The binder covered a surface made mostly of loops on a TonB-dependent receptor from Maribacter, where exposed hydrophobic side chains lay beside a cluster of acidic ones. It was a 91-residue minibinder that met this surface mainly through its first and third helices. Every structure described here, and every gain, loss or lack of change, was computed rather than measured.

Target sequence: MKQLLFVFLFVVFYNVSAQSNGVLSGKVLDAEIYNEPLLMASLSLKGTPWKAQTNFNGNFEITEVTPGRYTLQISFLGYETVEVPVEIKDGERLDVLQSLKAKSLPTLPASVVSAKEDYATDSQISGFKK

Starting binder: SEEEARELAEYAFVALRKELAPQRRAAEREGEDPVEMTKEELREFIRDWMEENGVELPEEMEDELVDLVWLPFEAYNAALAAEQAAARARQ

Predicted starting complex, target first:
Amino acid sequence: MKQLLFVFLFVVFYNVSAQSNGVLSGKVLDAEIYNEPLLMASLSLKGTPWKAQTNFNGNFEITEVTPGRYTLQISFLGYETVEVPVEIKDGERLDVLQSLKAKSLPTLPASVVSAKEDYATDSQISGFKK
Amino acid sequence: SEEEARELAEYAFVALRKELAPQRRAAEREGEDPVEMTKEELREFIRDWMEENGVELPEEMEDELVDLVWLPFEAYNAALAAEQAAARARQ
Repeated sequence: MKQLLFVFLFVVFYNVSAQSNGVLSGKVLDAEIYNEPLLMASLSLKGTPWKAQTNFNGNFEITEVTPGRYTLQISFLGYETVEVPVEIKDGERLDVLQSLKAKSLPTLPASVVSAKEDYATDSQISGFKK
Repeated sequence: SEEEARELAEYAFVALRKELAPQRRAAEREGEDPVEMTKEELREFIRDWMEENGVELPEEMEDELVDLVWLPFEAYNAALAAEQAAARARQ
């Protein structure tokens, strides 16, 4: 009995699976421009080397992700960075859909923007000829 | 400062993309290249954008802002043009 128990404990101990990699994929949209696909957006799992960039259709894929809990960071120039908690399970393909919004002027340092109050709610850019 | 110009460039780049979006969408529907803009036209857009948003910069910082918006604009427009050309070649 004792020897069978040791063999059982060793078998259980050695059968711990170390990895079955997963995939994180999805689409990023541009909330400022009719929720069109947002190309060249950067995606990363914070604190890891796993990164991707969206293509012309706003799609991305991060492969060979070891199982775990991560924070998916999605960024683009001039847009608020979105952080999405994700959990990648053993061999899982996880799909996400995120829409990014432009940063508002109140997020700029006050020394750079001269108006803070009614400014952002009434802004309409009309500087381009034609 | 340099950091302040970089942050302004982010807002200006978004504003530029929003301003050009209708023309870009029309060009996509027609299978044409993206809207072309000269650097001088961009400077005029930036100047108008600054005035409209109450942003005041010395001339040398304005030049830096224009350059900071121009670089990502060129890259973005080049990526759009490459995709349009690939789509046309596929028909």

At the outset, helix 1 lay across target Phe76, Leu77, Gly78 and Tyr79 and formed salt bridges with target Asp30, Glu32, Glu36 and Lys103. Helix 3 covered target Leu39, Met40 and Phe56. Each step mutated the binder and was compared with the working design, the best found up to that point.

The first step, Glu4Leu, strengthened the modelled interaction and was kept. The glutamate, early in helix 1, had hydrogen-bonded to target Ser111 and rested against Val112, whereas the leucine found no consistent partner. The pose shifted and binder Pro58 reached target Tyr119, so the gain may have been indirect.

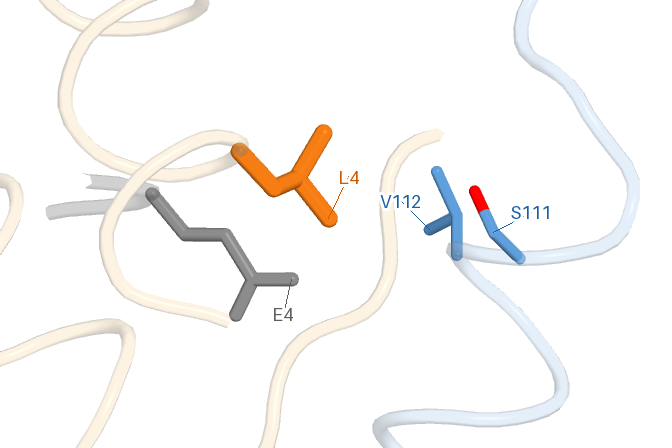
Glu4Leu beside target Ser111 and Val112, with the old side chain gray, the new one orange and target residues blue, as in all the close-ups. These views use one predicted model apiece and draw its polar contacts as dashes; some don't hold up in repeat predictions, and the text doesn't count them.

Tyr76Trp + Ala87Glu ranked better and became the working design. The tryptophan in helix 3 kept the tyrosine's contacts with target Leu39 and Met40, though not with Phe76 in this model, and the Pro58 contact disappeared. Position 87 stayed clear of the target. A broader ring may cover these hydrophobic residues better, but the mutations were not tested separately.

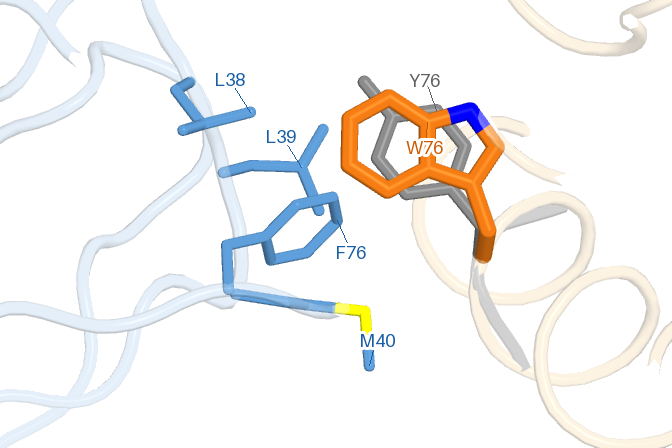
Tyr76Trp near target Leu38, Leu39, Met40 and Phe76, with the old binder superimposed on the new pose.

Glu10Gln was predicted to be neutral and was not adopted. Glutamine still lay against target Leu77 and Gly78, and it replaced the salt bridge to Lys103 with a hydrogen bond. Reach and polarity seemed to matter more here than charge.

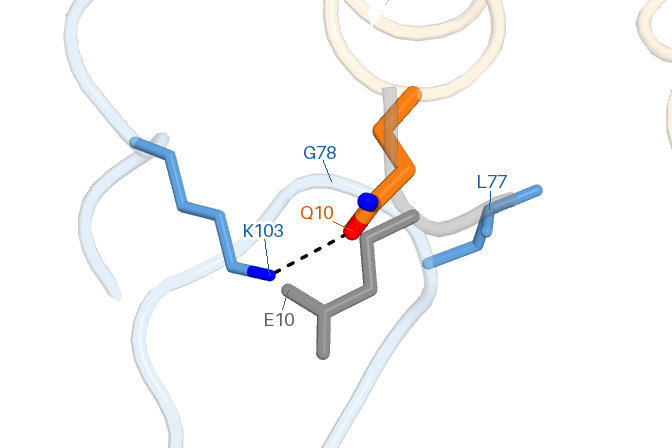
Glu10Gln with target Leu77, Gly78 and Lys103.

Val14Ser + Glu51Gln ranked far worse, and the complex could not be modelled reliably. Val14, in helix 1, had nestled against target Gly78, Tyr79 and Ala102, while Glu51 had no regular partner. Placing a small polar group in that largely nonpolar site was the likelier cause.

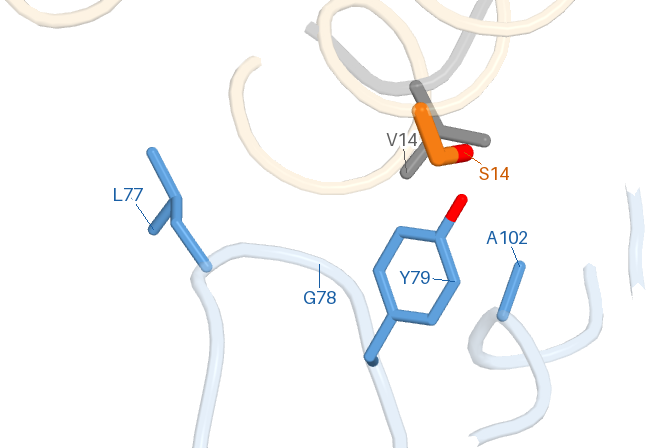
Val14Ser with target Leu77, Gly78, Tyr79 and Ala102.

With Lys18Tyr + Glu56Leu, the modelled interaction got weaker. Lys18 had paired with target Glu32 and leaned on Ile33, but the uncharged tyrosine only grazed them. In the binder's loop, Leu56 formed a backbone hydrogen bond with target Val112, which apparently did not compensate.

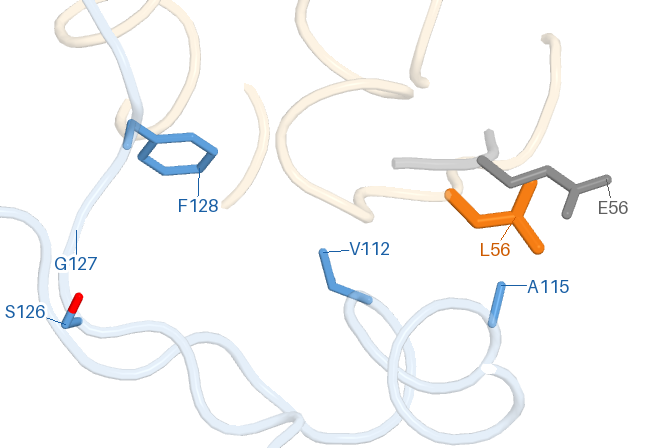
Glu56Leu with target Val112, Ala115, Ser126, Gly127 and Phe128.

Trp76Phe + Glu83Leu was predicted to be strongly deleterious. The smaller ring held target Leu39 but lost Met40, while Leu83 touched target Phe56 as the glutamate had. The pose moved, breaking binder Arg17's hydrogen bond to target Tyr79 and Lys18's contact with target Ile33. Changes in helix 3 thus appeared to disturb helix 1.

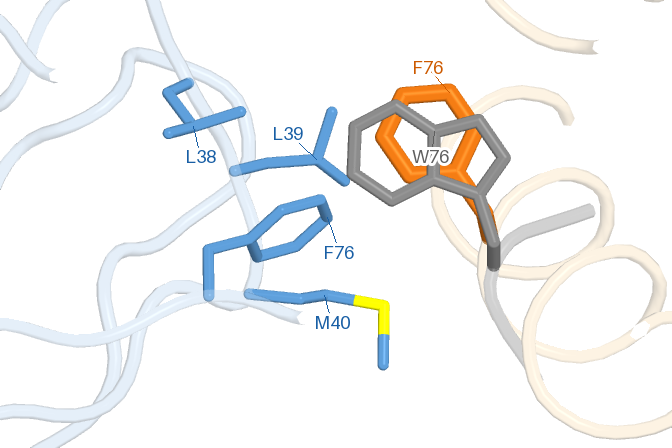
Trp76Phe with target Leu38, Leu39, Met40 and Phe76.

Glu7Phe + Glu10Val + Ala21Gly + Glu51Arg ranked much worse and left the binder's placement uncertain. Valine could not bond to target Lys103, glycine removed the methyl group that had met target Ile33, and phenylalanine added bulk where Glu7 had touched target Pro109. Any of these could have contributed.

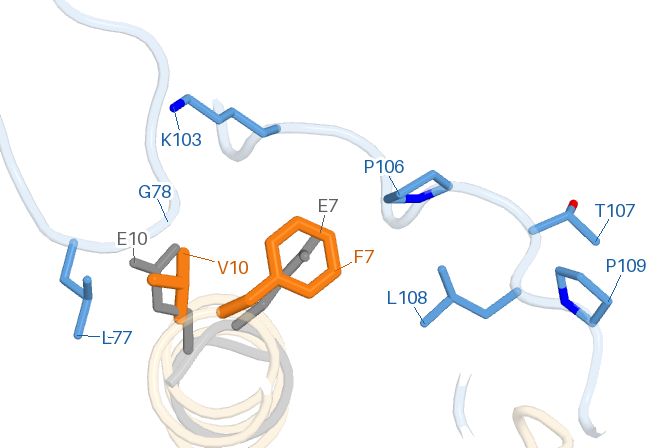
Glu10Val and Glu7Phe with target Leu77, Gly78, Lys103 and Pro106 through Pro109.

Leu8Glu + Glu10Asp + Asn53Ala + Ala75His also ranked far worse, with no dependable model of the complex. It put a charge where Leu8 had met target Leu108 and shortened the partner of target Lys103, both plausible costs. Positions 53 and 75 had only brushed the target.

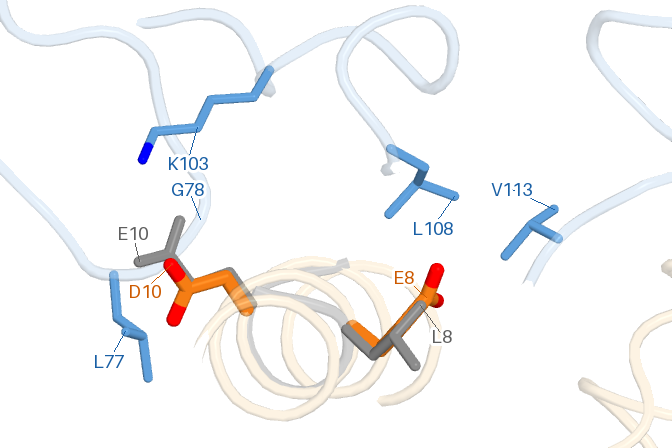
Glu10Asp and Leu8Glu, superimposed on the earlier pose, with target Leu77, Gly78, Lys103, Leu108 and Val113.

Tyr11Asn + Val55Ile was predicted to be beneficial and was carried forward. The tyrosine had spread across target Lys103 to Leu108. The compact asparagine hydrogen-bonded to the backbone of Ser104 and Leu105, while Ile55, in the binder's loop, took over the contact with target Leu108. Binder Glu7 and Trp49 now met target Pro106 and Leu105, respectively, and Gly54 made a backbone hydrogen bond with target Ser114. Together, the mutations seemed to let this target segment settle more closely.

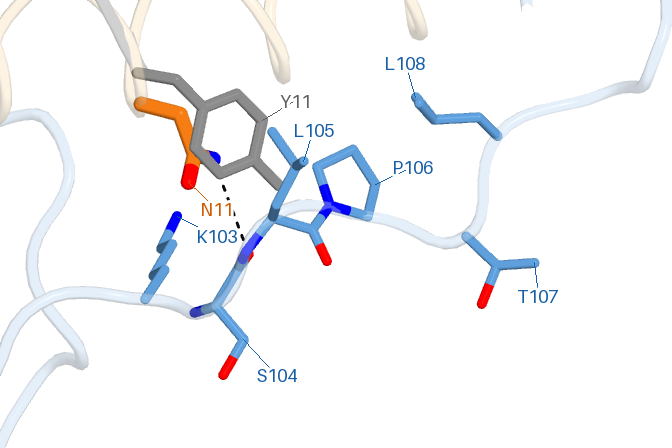
Tyr11Asn alongside target Lys103 through Leu108.

The modelled interaction became much weaker with Leu4Gln + Arg17Gln + Gly54His + Trp76Met. Gln4 lost the contacts the leucine had by then made with target Pro109 and Val112. Gln17 gave up the salt bridge to target Asp30 and the hydrogen bond to Tyr79, and His54 lost the backbone bond to Ser114. Met76 kept the tryptophan's partners, but the pose shifted and binder Arg24 parted from target Glu36.

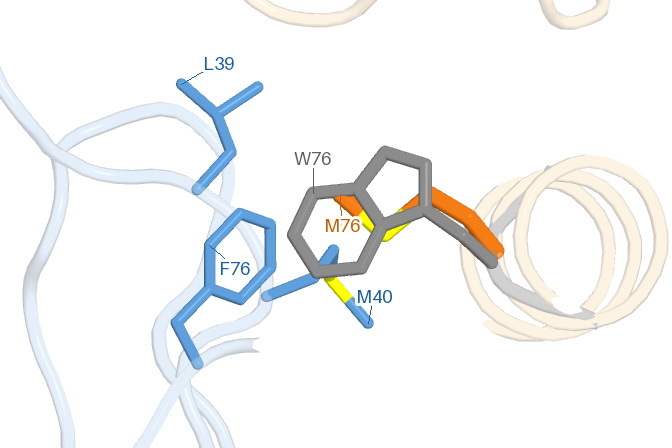
Trp76Met with target Leu39, Met40 and Phe76, the old binder superimposed on the new pose.

Glu10Asp + Ala79Glu ranked worse. Aspartate still touched target Leu77 and Gly78 but lost Lys103, probably because it was too short. Glu79 kept the contact with target Met40, though a charge beside that nonpolar side chain may also have hurt.

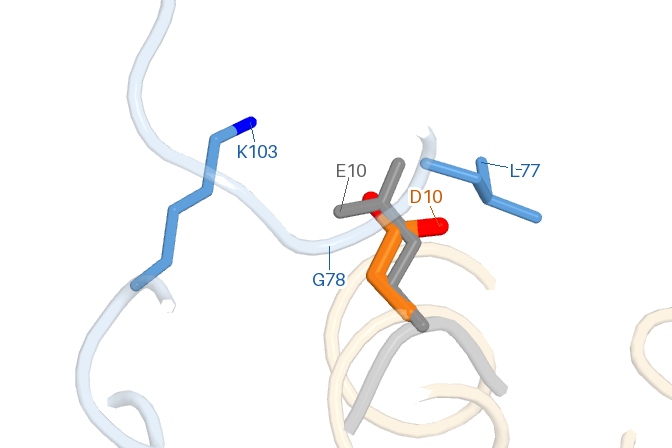
Glu10Asp with target Leu77, Gly78 and Lys103.

Glu7Ala + Ala75Lys left the ranking about level, so the working design stood. Alanine was enough to touch target Pro106, and position 75 stayed at the fringe of Met40. Binder Asn11 lost its hydrogen bond to target Leu105 at no evident net cost.

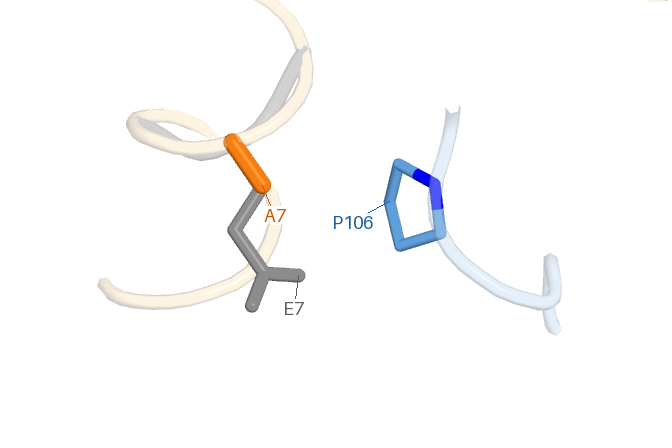
Glu7Ala beside target Pro106.

Leu4Phe + Phe13Met + Glu28Val + Trp76Leu ranked far worse, and no trustworthy binding arrangement emerged. It removed aromatic rings from position 13, against target Phe76 and Leu77, and from position 76, against target Leu39, Met40 and Phe76. It also altered residues facing target Pro109 and Phe56, so the cause could not be isolated.

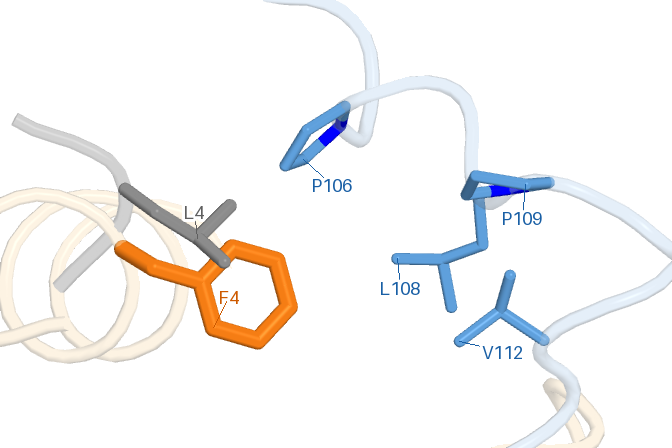
Leu4Phe with target Pro106, Leu108, Pro109 and Val112.

Leu8Met + Ile55Phe + Leu80Tyr + Glu83Ile greatly weakened the modelled interaction. Met8 remained marginal, Phe55 reached target Leu105 as well as Leu108, and positions 80 and 83 kept their partners. However, binder Gly54 and Glu56 lost their backbone bonds to target Ser114 and Val112. The bulkier ring between them may have pushed the loop out of alignment.

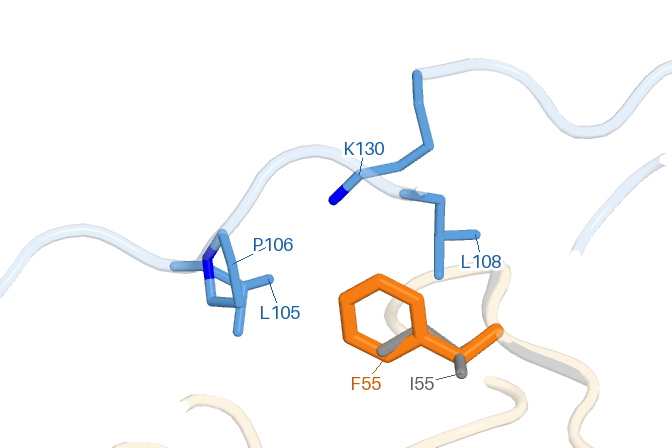
Ile55Phe with target Leu105, Pro106, Leu108 and Lys130, the old binder superimposed on the new pose.

Arg24Phe + Trp76Leu was predicted to be highly deleterious. Phenylalanine abolished the salt bridge to target Glu36 and offered nothing in return. Leu76 no longer reached target Phe76, and binder Leu80 came away from target Leu39, so both the charged and hydrophobic patches lost contact.

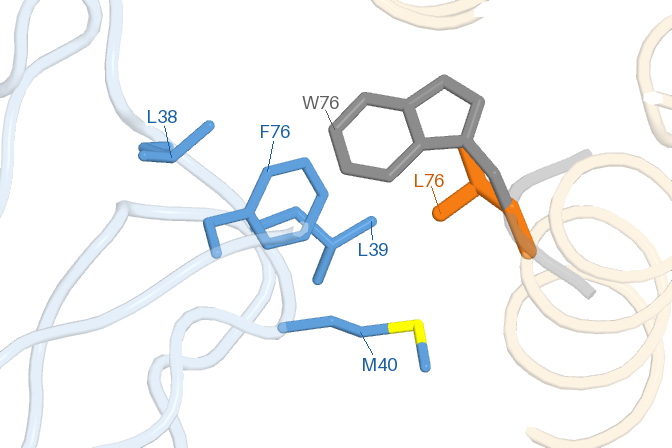
Trp76Leu with target Leu38, Leu39, Met40 and Phe76.

Ile46Val made little difference to the ranking and was set aside. Neither side chain at this helix 2 position engaged the target, consistent with the neutral result.

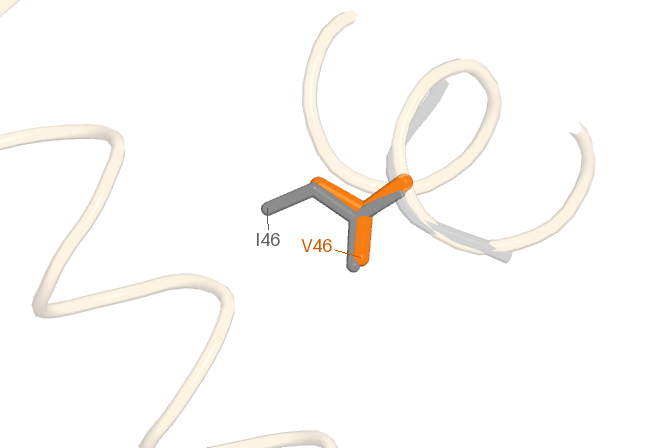
Ile46Val, with no target residue near enough to be drawn.

Arg24Lys + Glu56Leu ranked worse. Lysine kept the positive charge yet hardly reached target Glu36, suggesting that arginine's longer, forked side chain mattered. Leu56 retained the backbone bond to target Val112 but lost contact with Ser114.

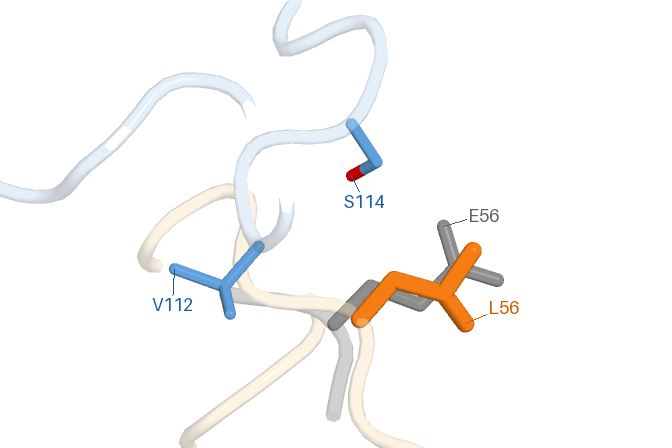
Glu56Leu with target Val112 and Ser114.

Glu7Ala + Glu28Arg + Ala75Lys + Glu83Gly made the modelled interaction stronger and became the working design. Arg28 lay against target Phe56, as the glutamate had, and added hydrogen bonds to its backbone and to Asn57. Gly83 largely withdrew from that ring, and binder Gln84 came into contact with it. The mutations at 7 and 75 had been neutral as a pair, and Asn11 again lost its bond to target Leu105, so the gain probably came from position 28, position 83 or both.

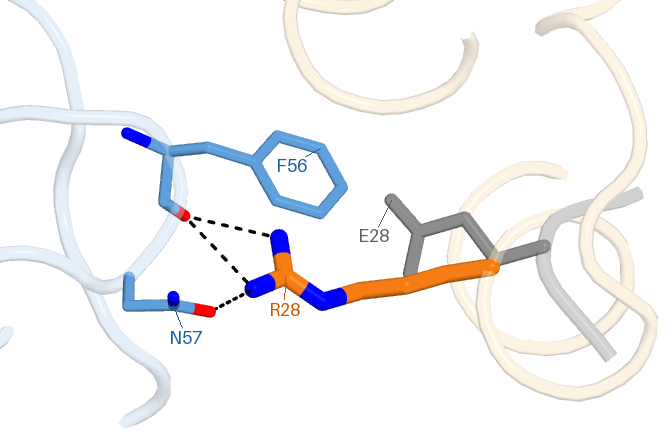
Glu28Arg with target Phe56 and Asn57.

Glu56Ser + Met61Gln was predicted to be neutral and was not kept. Serine preserved the backbone bond to target Val112 and, unlike leucine, the contact with Ser114. Position 61 lay outside the interface.

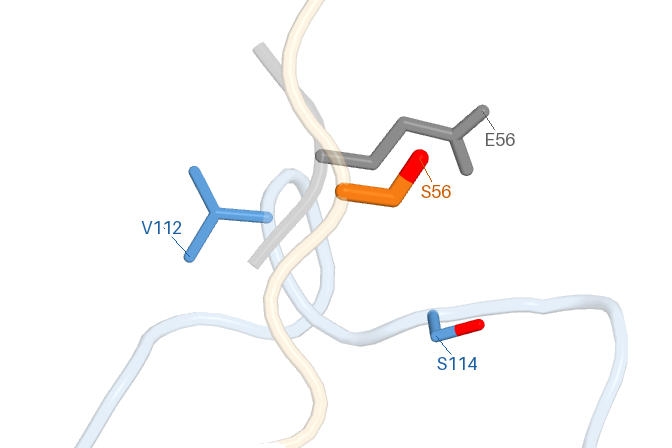
Glu56Ser with target Val112 and Ser114.

The best design overall ranked far better than the start and had a confidently predicted interface. It carried Glu4Leu, Glu7Ala, Tyr11Asn, Glu28Arg, Val55Ile, Ala75Lys, Tyr76Trp, Glu83Gly and Ala87Glu.

Final binder: SEELARALAENAFVALRKELAPQRRAARREGEDPVEMTKEELREFIRDWMEENGIELPEEMEDELVDLVWLPFEKWNAALAAGQAAERARQ

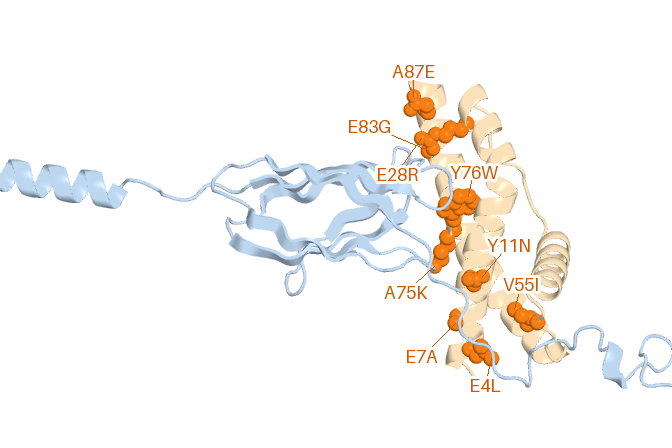
The final complex, with the target pale blue, the binder pale orange and side chains that differ from the start shown as orange spheres.

For this target, the predictions favored a hydrophobic center: binder Phe13 against target Phe76 and Leu77, Val14 against target Gly78, Tyr79 and Ala102, and Trp76 and Leu80 over target Leu39 and its neighbors. Around it they favored long basic side chains, with binder Arg17, Lys18 and Arg24 facing target Asp30, Glu32 and Glu36, and Arg28 bonding to target Phe56 and Asn57. Binder position 10 suited glutamate or glutamine, long enough to reach target Lys103. Along the target segment from Leu105 to Ser114, the preferred combination was Leu4, a compact Asn11, Ile55 and a binder loop free to form backbone hydrogen bonds.

The predictions argued against shrinking Trp76, making Val14 polar, shortening position 10, replacing the basic residues at 17, 18 and 24, or adding bulk at 54 and 55. Most of these changes were tested only alongside others, so the evidence is firmer for the overall pattern than for any single residue.